# Designing a minibinder for a 2OG-Fe(II) oxygenase

An exposed proline, preceded by an arginine and a histidine, marks a largely helical patch on our target, a 2OG-Fe(II) oxygenase from Rhodospirillales. What should a binder place against it?

Target sequence: MPHALTMPVSTIVRPSATALHLHHALEASRQQEWPFRHWLLTDTLPEPVATGVTRLPHAPAAVGDTQGRRDTHNASRIFFNPDQQQRHPVAADIAHAFQHPETVALLSSRCRAPLAGSFLRIEYCLDTAGFWLRPHTDIGAKLLTLLIYLNPPEDAQDWGTDIYADPAAAPVARTDASFNRALIFVPGSNTWHGFEPRPVRGVRRTLMVNYVVAEWQSRHELAFPDQPVSNR

Starting minibinder, 81 residues: LTEEQKKEVEKLFKEANKEYSKLFLAGELEKSLELVKKYLKLIQKYAPEDEKTKFLEQAVEFIAALSKYEAEFFRKHKKYQ

Co-folded model of the target and the binder:
């Protein structure tokens, strides 16, 4: 807002370089309407930031068959909470980029999602052989889902997210999981997505960004457990 | 290290983490880089293998890489029109 001149300058925190890069990627995103509204991003994070996540010293848990459920592999997730931010500059950078009021405002307006008052949750996912997820919508506590793909090209060609028009049928699309691309959607009754069973050779790396309701129980997962996001 | 030296390292790291991160997160990459290098120099004399020193080394490398990338990225996108 170039004409928000009534606010004191000291209350306006400039976006970081990573936040500005992310804002550019969001403004360049491609909006899709079918089978549900979603957005596709390229060059989502600055390359040193995206690469920096892949170099974090975390090993995947040996989970095996996830049984198509999200709760079978929670132990393999790394949250960019205050402890991880304190240990790793890249985690702090990403967390603050998504926490920034201008980022929240841009996501809210482009995706028509009321995010103010919610809490940021950033999950680094390291999935291995046996990973799959049956069709699900994320409806409930998640107000926005943003998934960033972080795999090298030789591994990523079929590791995209499956998109469904009918959860009982085959997927109608699979997202392009090329390095540093992203998928955004606002969870609703028709936002069916998943990961059909297929080989995962090595480690599938993704960064899942959610804004969750204030009632989210697992506070240790939150980037700023005492600070809801705002859009100003 | 003596107990006094340990306390000084802790104090310097807390100052560094607070001040550099404020500049970094506000987009002042070069100022942030200069600041974190200053604190790294002070702390690494006492504790070159400490996790706090390793953190500041990571921060220097990361901020420097991002600063170079940011300058090129935004230069290209001003010409995007």
């Amino acid at each position: 807002m170039p004409h928000a001149l009534t606010m004191p300058v000291s209350t306006i925190v400039r976006p970081s370089a990573t936040a500005l890069h992310l804002h550019h990627a969001l403004e360049a995103s491609r909006q899709q309407e079918w089978p549900f509204r979603h957005w596709l991003l390229t060059d989502t994070l600055p390359e040193p930031v995206a690469t920096g996540v892949t170099r974090l010293p975390h090993a995947p848990a040996a989970v095996g068959d996830t049984q198509g459920r999200r709760d079978t592999h929670n132990a393999s997730r790394i949250f960019f909470n205050p402890d991880q931010q304190q240990r790793h500059p890249v985690a702090a950078d990403i967390a603050h980029a998504f926490q920034h009021p201008e980022t929240v405002a841009l996501l809210s307006s482009r995706c028509r999602a009321p995010l103010a008052g919610s809490f940021l949750r950033i999950e680094y996912c390291l999935d291995t052989a046996g990973f799959w997820l049956r069709p699900h919508t994320d409806i409930g506590a998640k107000l926005l889902t943003l998934l960033i793909y972080l795999n090298p090209p030789e591994d990523a060609q079929d590791w995209g997210t499956d998109i469904y028009a009918d959860p009982a049928a085959a997927p109608v699309a699979r997202t392009d999981a090329s390095f540093n691309r992203a998928l955004i959607f606002v969870p609703g009754s028709n936002t069916w997505h998943g990961f059909e069973p297929r080989p995962v050779r090595g480690v599938r790396r993704t960064l899942m960004v959610n804004y969750v309701v204030a009632e989210w129980q697992s506070r240790h997962e939150l980037a700023f457990p005492d600070q809801p996001v705002s859009n100003r | 290290l003596t107990e006094e030296q340990k306390k000084e390292v802790e104090k310097l790291f807390k100052e560094a983490n607070k001040e550099y991160s404020k500049l970094f997160l506000a987009g002042e990459l070069e100022k942030s880089l200069e600041l974190v290098k200053k604190y790294l120099k002070l702390i690494q004399k006492y504790a070159p293998e400490d996790e706090k020193t390793k953190f500041l080394e990571q921060a220097v490398e990361f901020i420097a890489a991002l600063s170079k990338y940011e300058a090129e990225f935004f230069r290209k996108h001003k010409k995007y029109q």

That proline is the target's Pro89. The binder's third helix runs across it and on toward the target's Pro48 and His21, while its first helix meets the target's Asp93 and His96. Every structure and binding outcome here is computed rather than measured. Each trial makes one mutation in the baseline, the best design so far.

## The two contacting helices

Binder Glu70, in the third helix, rests against target Ala17. Is the Glu70His variant worse at binding than the baseline? Yes, it is predicted to be far worse, with no reliable placement on the target. The contact with alanine alone does not explain so large a loss.

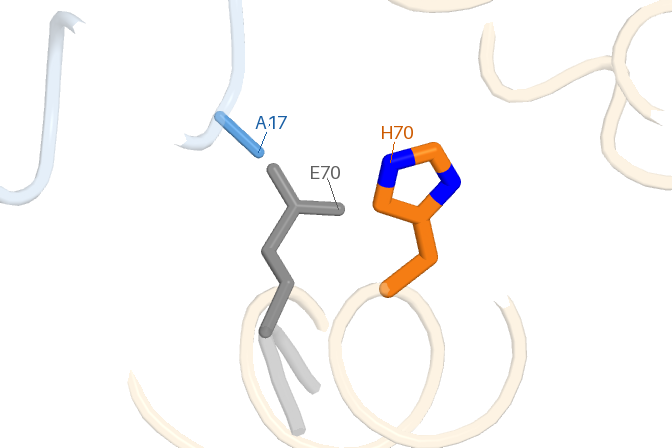
Glu70His beside target Ala17, with the old side chain gray, the new one orange and target residues blue. Dashes in these pictures mark polar contacts in a single prediction; the text follows the consensus of the predictions, so the two can differ.

One turn back, binder Leu66 touches target Pro46. If we make Leu66Val, does binding suffer? Yes, predicted binding suffers badly, and the binder's position becomes uncertain. Valine is shorter and less suited to a helix, and either could matter.

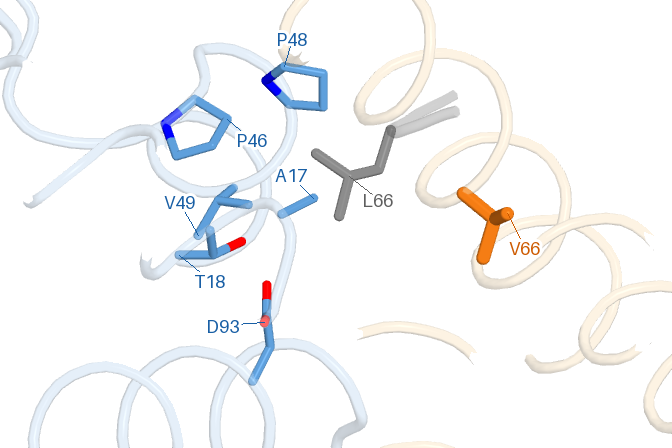
Leu66Val with target Pro46, Pro48 and Val49.

In the first helix, binder Leu25 lies against target His96. Could Leu25Glu cost the binder some of its grip? Yes, the modelled grip loosens greatly, and no convincing complex forms. A negative charge may be unwelcome near target Asp93. The starting design remains our baseline.

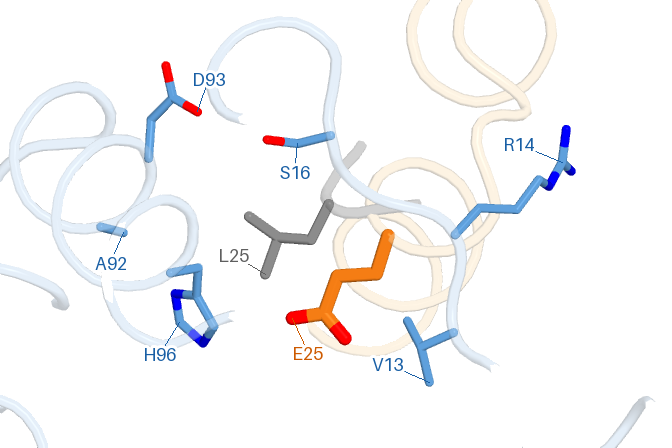
Leu25Glu with target Arg14, Asp93 and His96.

Binder Gln58, in the third helix, only grazes target His88. How does Gln58Phe compare with the baseline? It is predicted to do better, and we carry it forward. The ring lies against target Gly52 and Arg55. Glycine leaves room for a flat side chain to approach the backbone, which may help in this version of the binder.

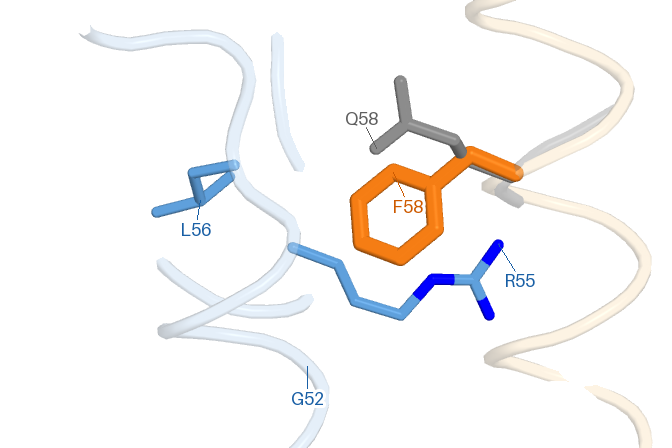
Gln58Phe with target Gly52, Arg55 and Leu56.

## Around target Pro48 and Pro89

Binder Ala65, in the third helix, makes only light contact with target Pro48. Is Ala65Ser worse at binding than our new baseline? Yes, far worse in the prediction, which finds no dependable arrangement. The hydroxyl may be costly to bury beside proline, or serine may weaken the helix.

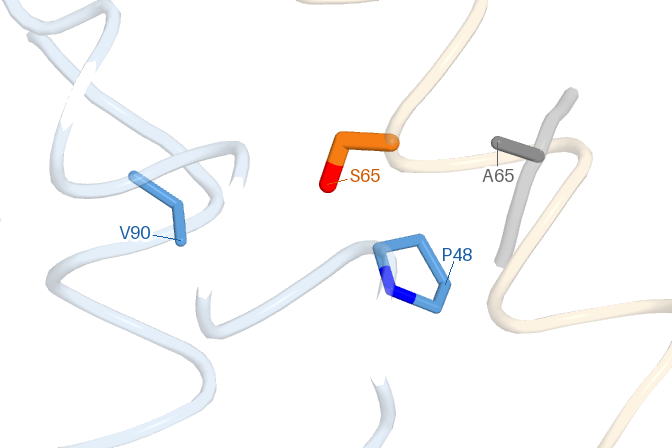
Ala65Ser with target Pro48 and Val90.

A turn along, binder Tyr69 nestles among target His21, Pro46 and Pro48. Would binding suffer with Tyr69Gln? Yes, the computed loss is large, and the binder has no clear place to sit. Glutamine probably cannot replace the broad aromatic face that suits these rings.

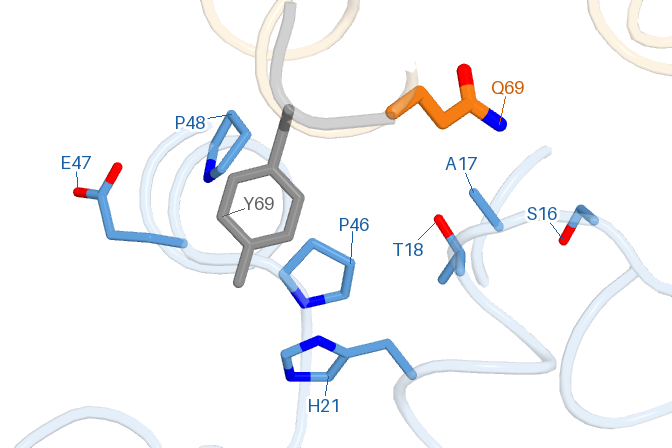
Tyr69Gln with target His21, Pro46 and Pro48.

From the first helix, binder Phe24 covers target Pro89 and Asp93. Could Phe24Val weaken the grip? Yes, the predicted grip loosens sharply. Valine keeps no consistent contact with the target, presumably because it is too short to span the gap.

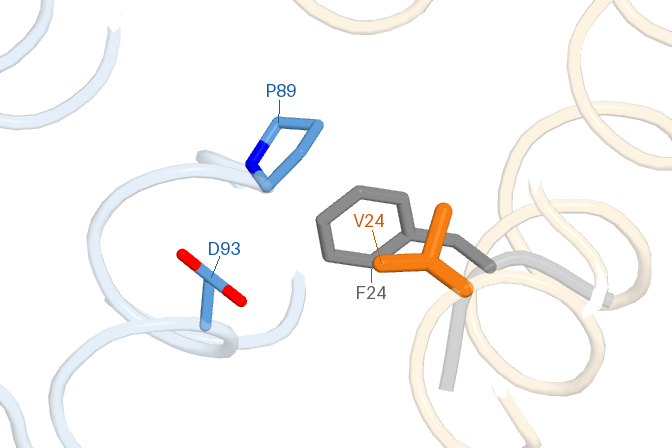
Phe24Val with target Pro89 and Asp93.

Binder Phe62, in the third helix, bridges target Pro48, Val49, Pro89 and Val90. How does Phe62Asn affect the binder? It is expected to fall far below the baseline, and no trustworthy complex emerges. A small polar amide is probably a poor partner for this hydrophobic patch.

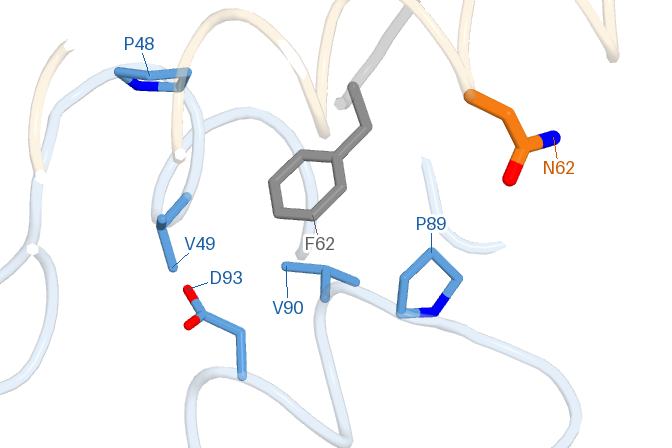
Phe62Asn with target Pro48, Val49, Pro89 and Val90.

Return to binder Tyr69, against target His21, Pro46 and Pro48. Is Tyr69Trp, with its larger ring system, worse than the baseline? Yes, it is predicted to bind far worse, without a settled position. Aromatic character alone seems insufficient, so tyrosine's shape or hydroxyl may matter. The baseline still carries only Gln58Phe.

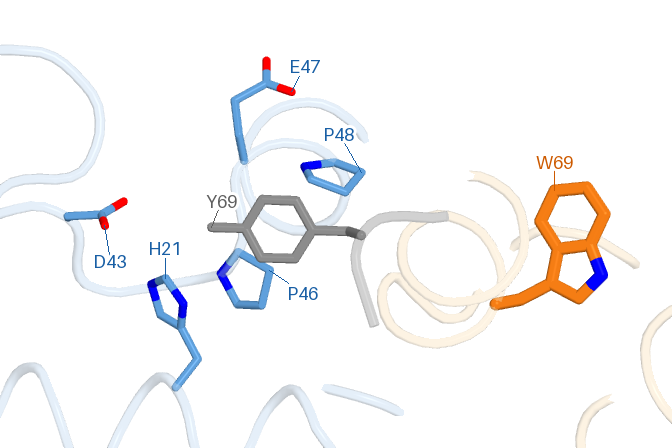
Tyr69Trp with target His21, Pro46, Glu47 and Pro48.

## Beside target Arg87

Binder Phe55, early in the third helix, leans on target His88. If we make Phe55Glu, does binding suffer? No, predicted binding improves greatly, and the mutation joins the baseline.

Glu55 touches target Pro57 and forms a salt bridge with target Arg87. Elsewhere, binder Phe13, Ile63 and Tyr69 gain contacts with target Arg87, Pro89 and Ala17, respectively, while binder Leu25 leaves target His96. A flexible polar side chain probably suits this charged edge better than a bulky ring, and may let the whole binder settle differently.

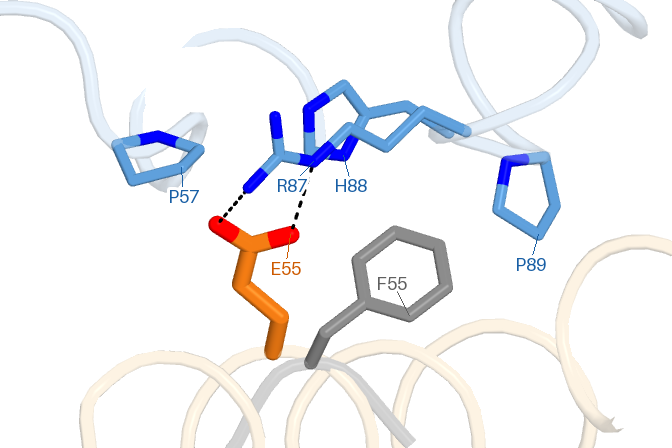
Phe55Glu with target Pro57, Arg87 and His88.

Binder Phe13, in the first helix, now touches target Arg87. Could Phe13Arg cost some grip? No, the modelled grip stays about as before. Arg13 makes no lasting target contact, while binder Leu25, Glu55 and Phe58 pick up target His96, His88 and Val90, respectively. The ring's contact appears dispensable, but without a gain we keep Phe13.

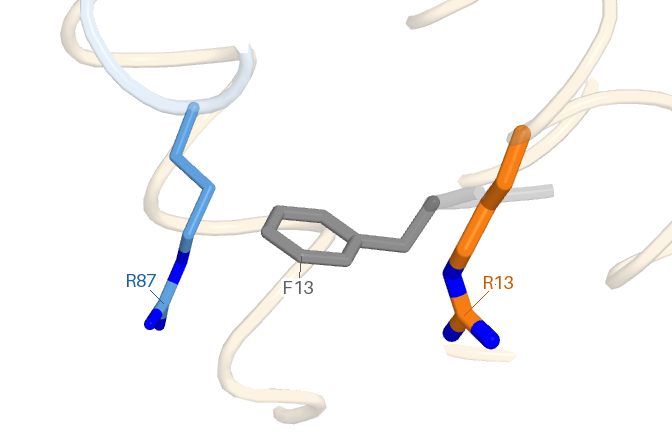
Phe13Arg with target Arg87.

Binder Glu55 pairs with target Arg87 and touches Pro57. How does Glu55Gln, which removes the charge, compare with the baseline? It is predicted to roughly match it. Gln55 lies against target Arg87 and His88 and hydrogen-bonds to the Arg87 backbone, with some contacts shifting elsewhere. The earlier gain may therefore owe more to replacing the ring with a polar side chain than to the salt bridge itself. Glu55 stays.

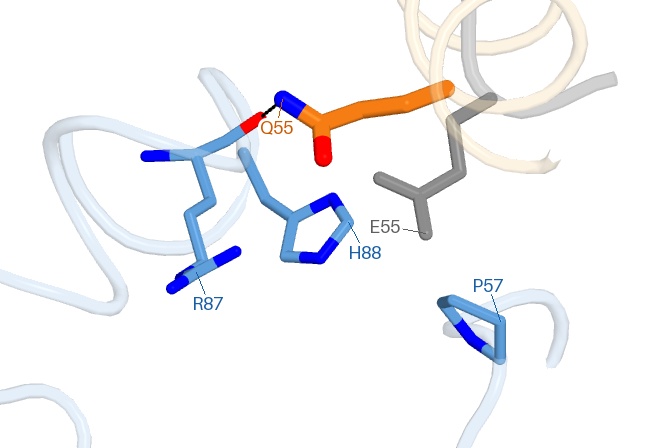
Glu55Gln with target Pro57, Arg87 and His88.

## Around the rim

Binder His77, in the loop after the third helix, brushes target His24. Is His77Asn worse at binding? No, the two designs are comparable in the prediction. Asparagine makes the same glancing contact, suggesting that little depends on it, and we retain His77.

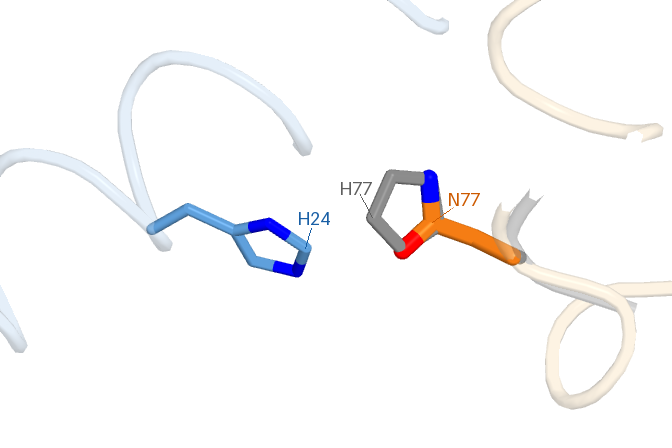
His77Asn with target His24.

Binder Phe58 now rests on target Gly52, Arg55 and Leu56. Would binding suffer with Phe58Val? No, it is expected to hold steady, although valine only skims target Arg55. Perhaps the ring matters less once binder Glu55 is present. The baseline keeps Phe58.

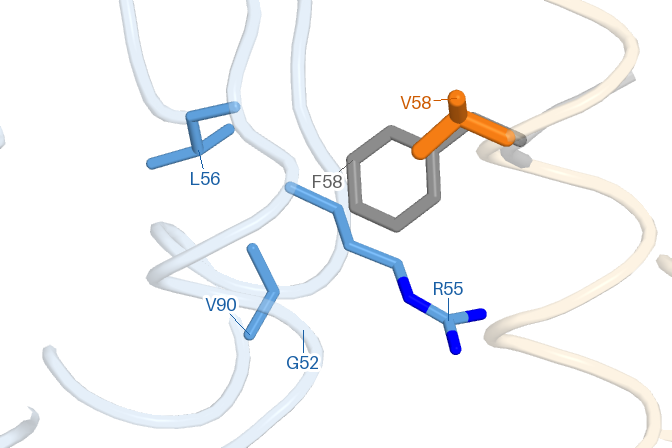
Phe58Val with target Gly52, Arg55 and Leu56.

Binder Tyr20, in the first helix, sits against target Pro89. Could Tyr20Lys loosen the grip? No, the predicted grip tightens, and we adopt the mutation.

Lys20 still touches target Pro89 and adds a hydrogen bond to the backbone of target Arg87. Lysine plausibly does both jobs by laying its carbon chain on the proline and offering its amino group to a carbonyl. Binder Ser21, Leu25 and Glu55 also gain contacts with target Gln86, His96 and His88, respectively, while binder Phe13 parts from target Arg87.

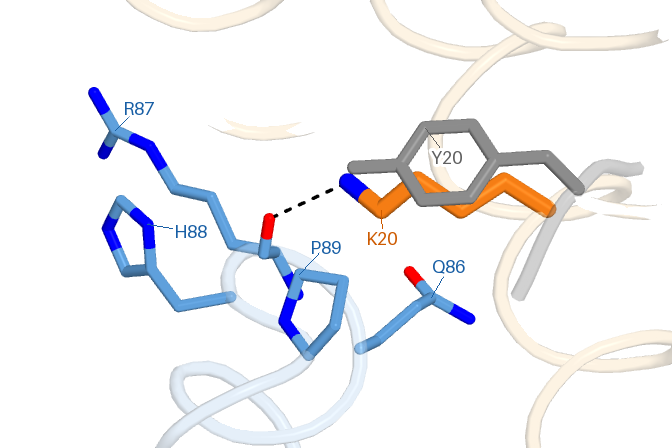
Tyr20Lys with target Gln86, Arg87, His88 and Pro89.

Binder Phe58 still covers target Gly52, Arg55 and Leu56. How does the reversal Phe58Gln compare with this baseline? Its computed binding is about the same. Glutamine now hydrogen-bonds to the backbone of target Arg55, which may offset the lost packing. A mutation's value can apparently change as its neighbours change. Phe58 remains.

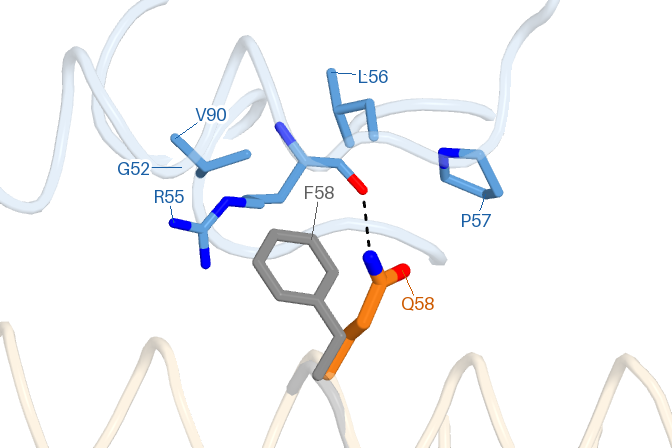
Phe58Gln with target Gly52, Arg55 and Leu56.

Binder Leu25 is again touching target His96. Is Leu25Lys worse at binding than the baseline? No, they are predicted to be comparable, so Leu25 stays. Lysine hardly reaches His96. Binder Asn17 and Leu66 gain contacts with target Arg87 and Asp93, respectively, and binder Phe73 loses target His24. Glutamate's earlier penalty may thus reflect its negative charge more than the loss of leucine, though the baselines differ.

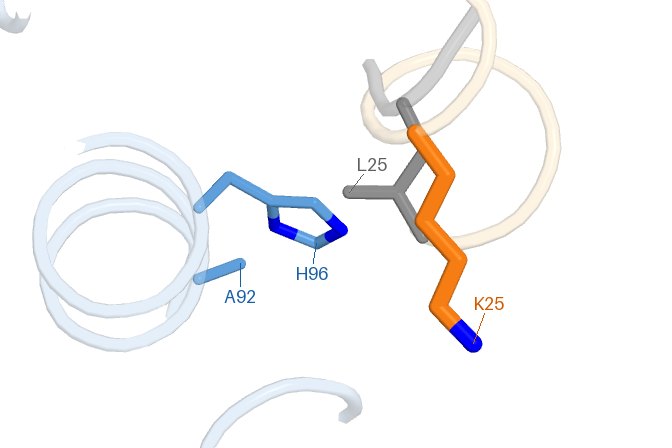
Leu25Lys with target Ala92 and His96.

## The whole interface

The best design combines Tyr20Lys, Phe55Glu and Gln58Phe. It is predicted to bind far better than the starting design, with a confidently modelled interface.

Final sequence: LTEEQKKEVEKLFKEANKEKSKLFLAGELEKSLELVKKYLKLIQKYAPEDEKTKELEFAVEFIAALSKYEAEFFRKHKKYQ

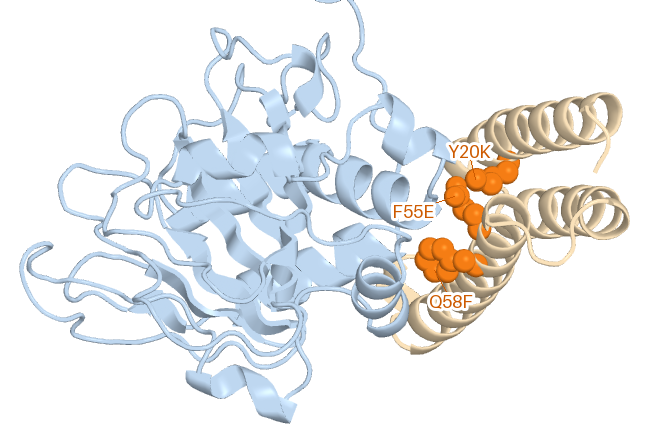
The final complex, with the target pale blue, the binder pale orange and side chains that differ from the start as orange spheres.

So what does this target want? The predictions favor well-fitted aromatic rings over its prolines: binder Phe24 on target Pro89, binder Phe62 across target Val49, Pro89 and Val90, and binder Tyr69 against target Pro46 and Pro48, with a hydrogen bond to target His21. They also favor keeping binder Ala65, Leu66 and Glu70, though each faces only one alternative here. Binder Phe73 and Phe74 cover target Ala17 and Leu20 but remain untested.

Near target Arg87, the predictions favor flexible polar side chains: lysine at binder position 20, and glutamate or glutamine at 55. With Glu55 in place, binder positions 13, 58 and 77 tolerate the replacements tried. The changes to avoid are shrinking the central aromatics, enlarging Tyr69 to tryptophan, putting phenylalanine at 55 and, probably, placing a negative charge at 25.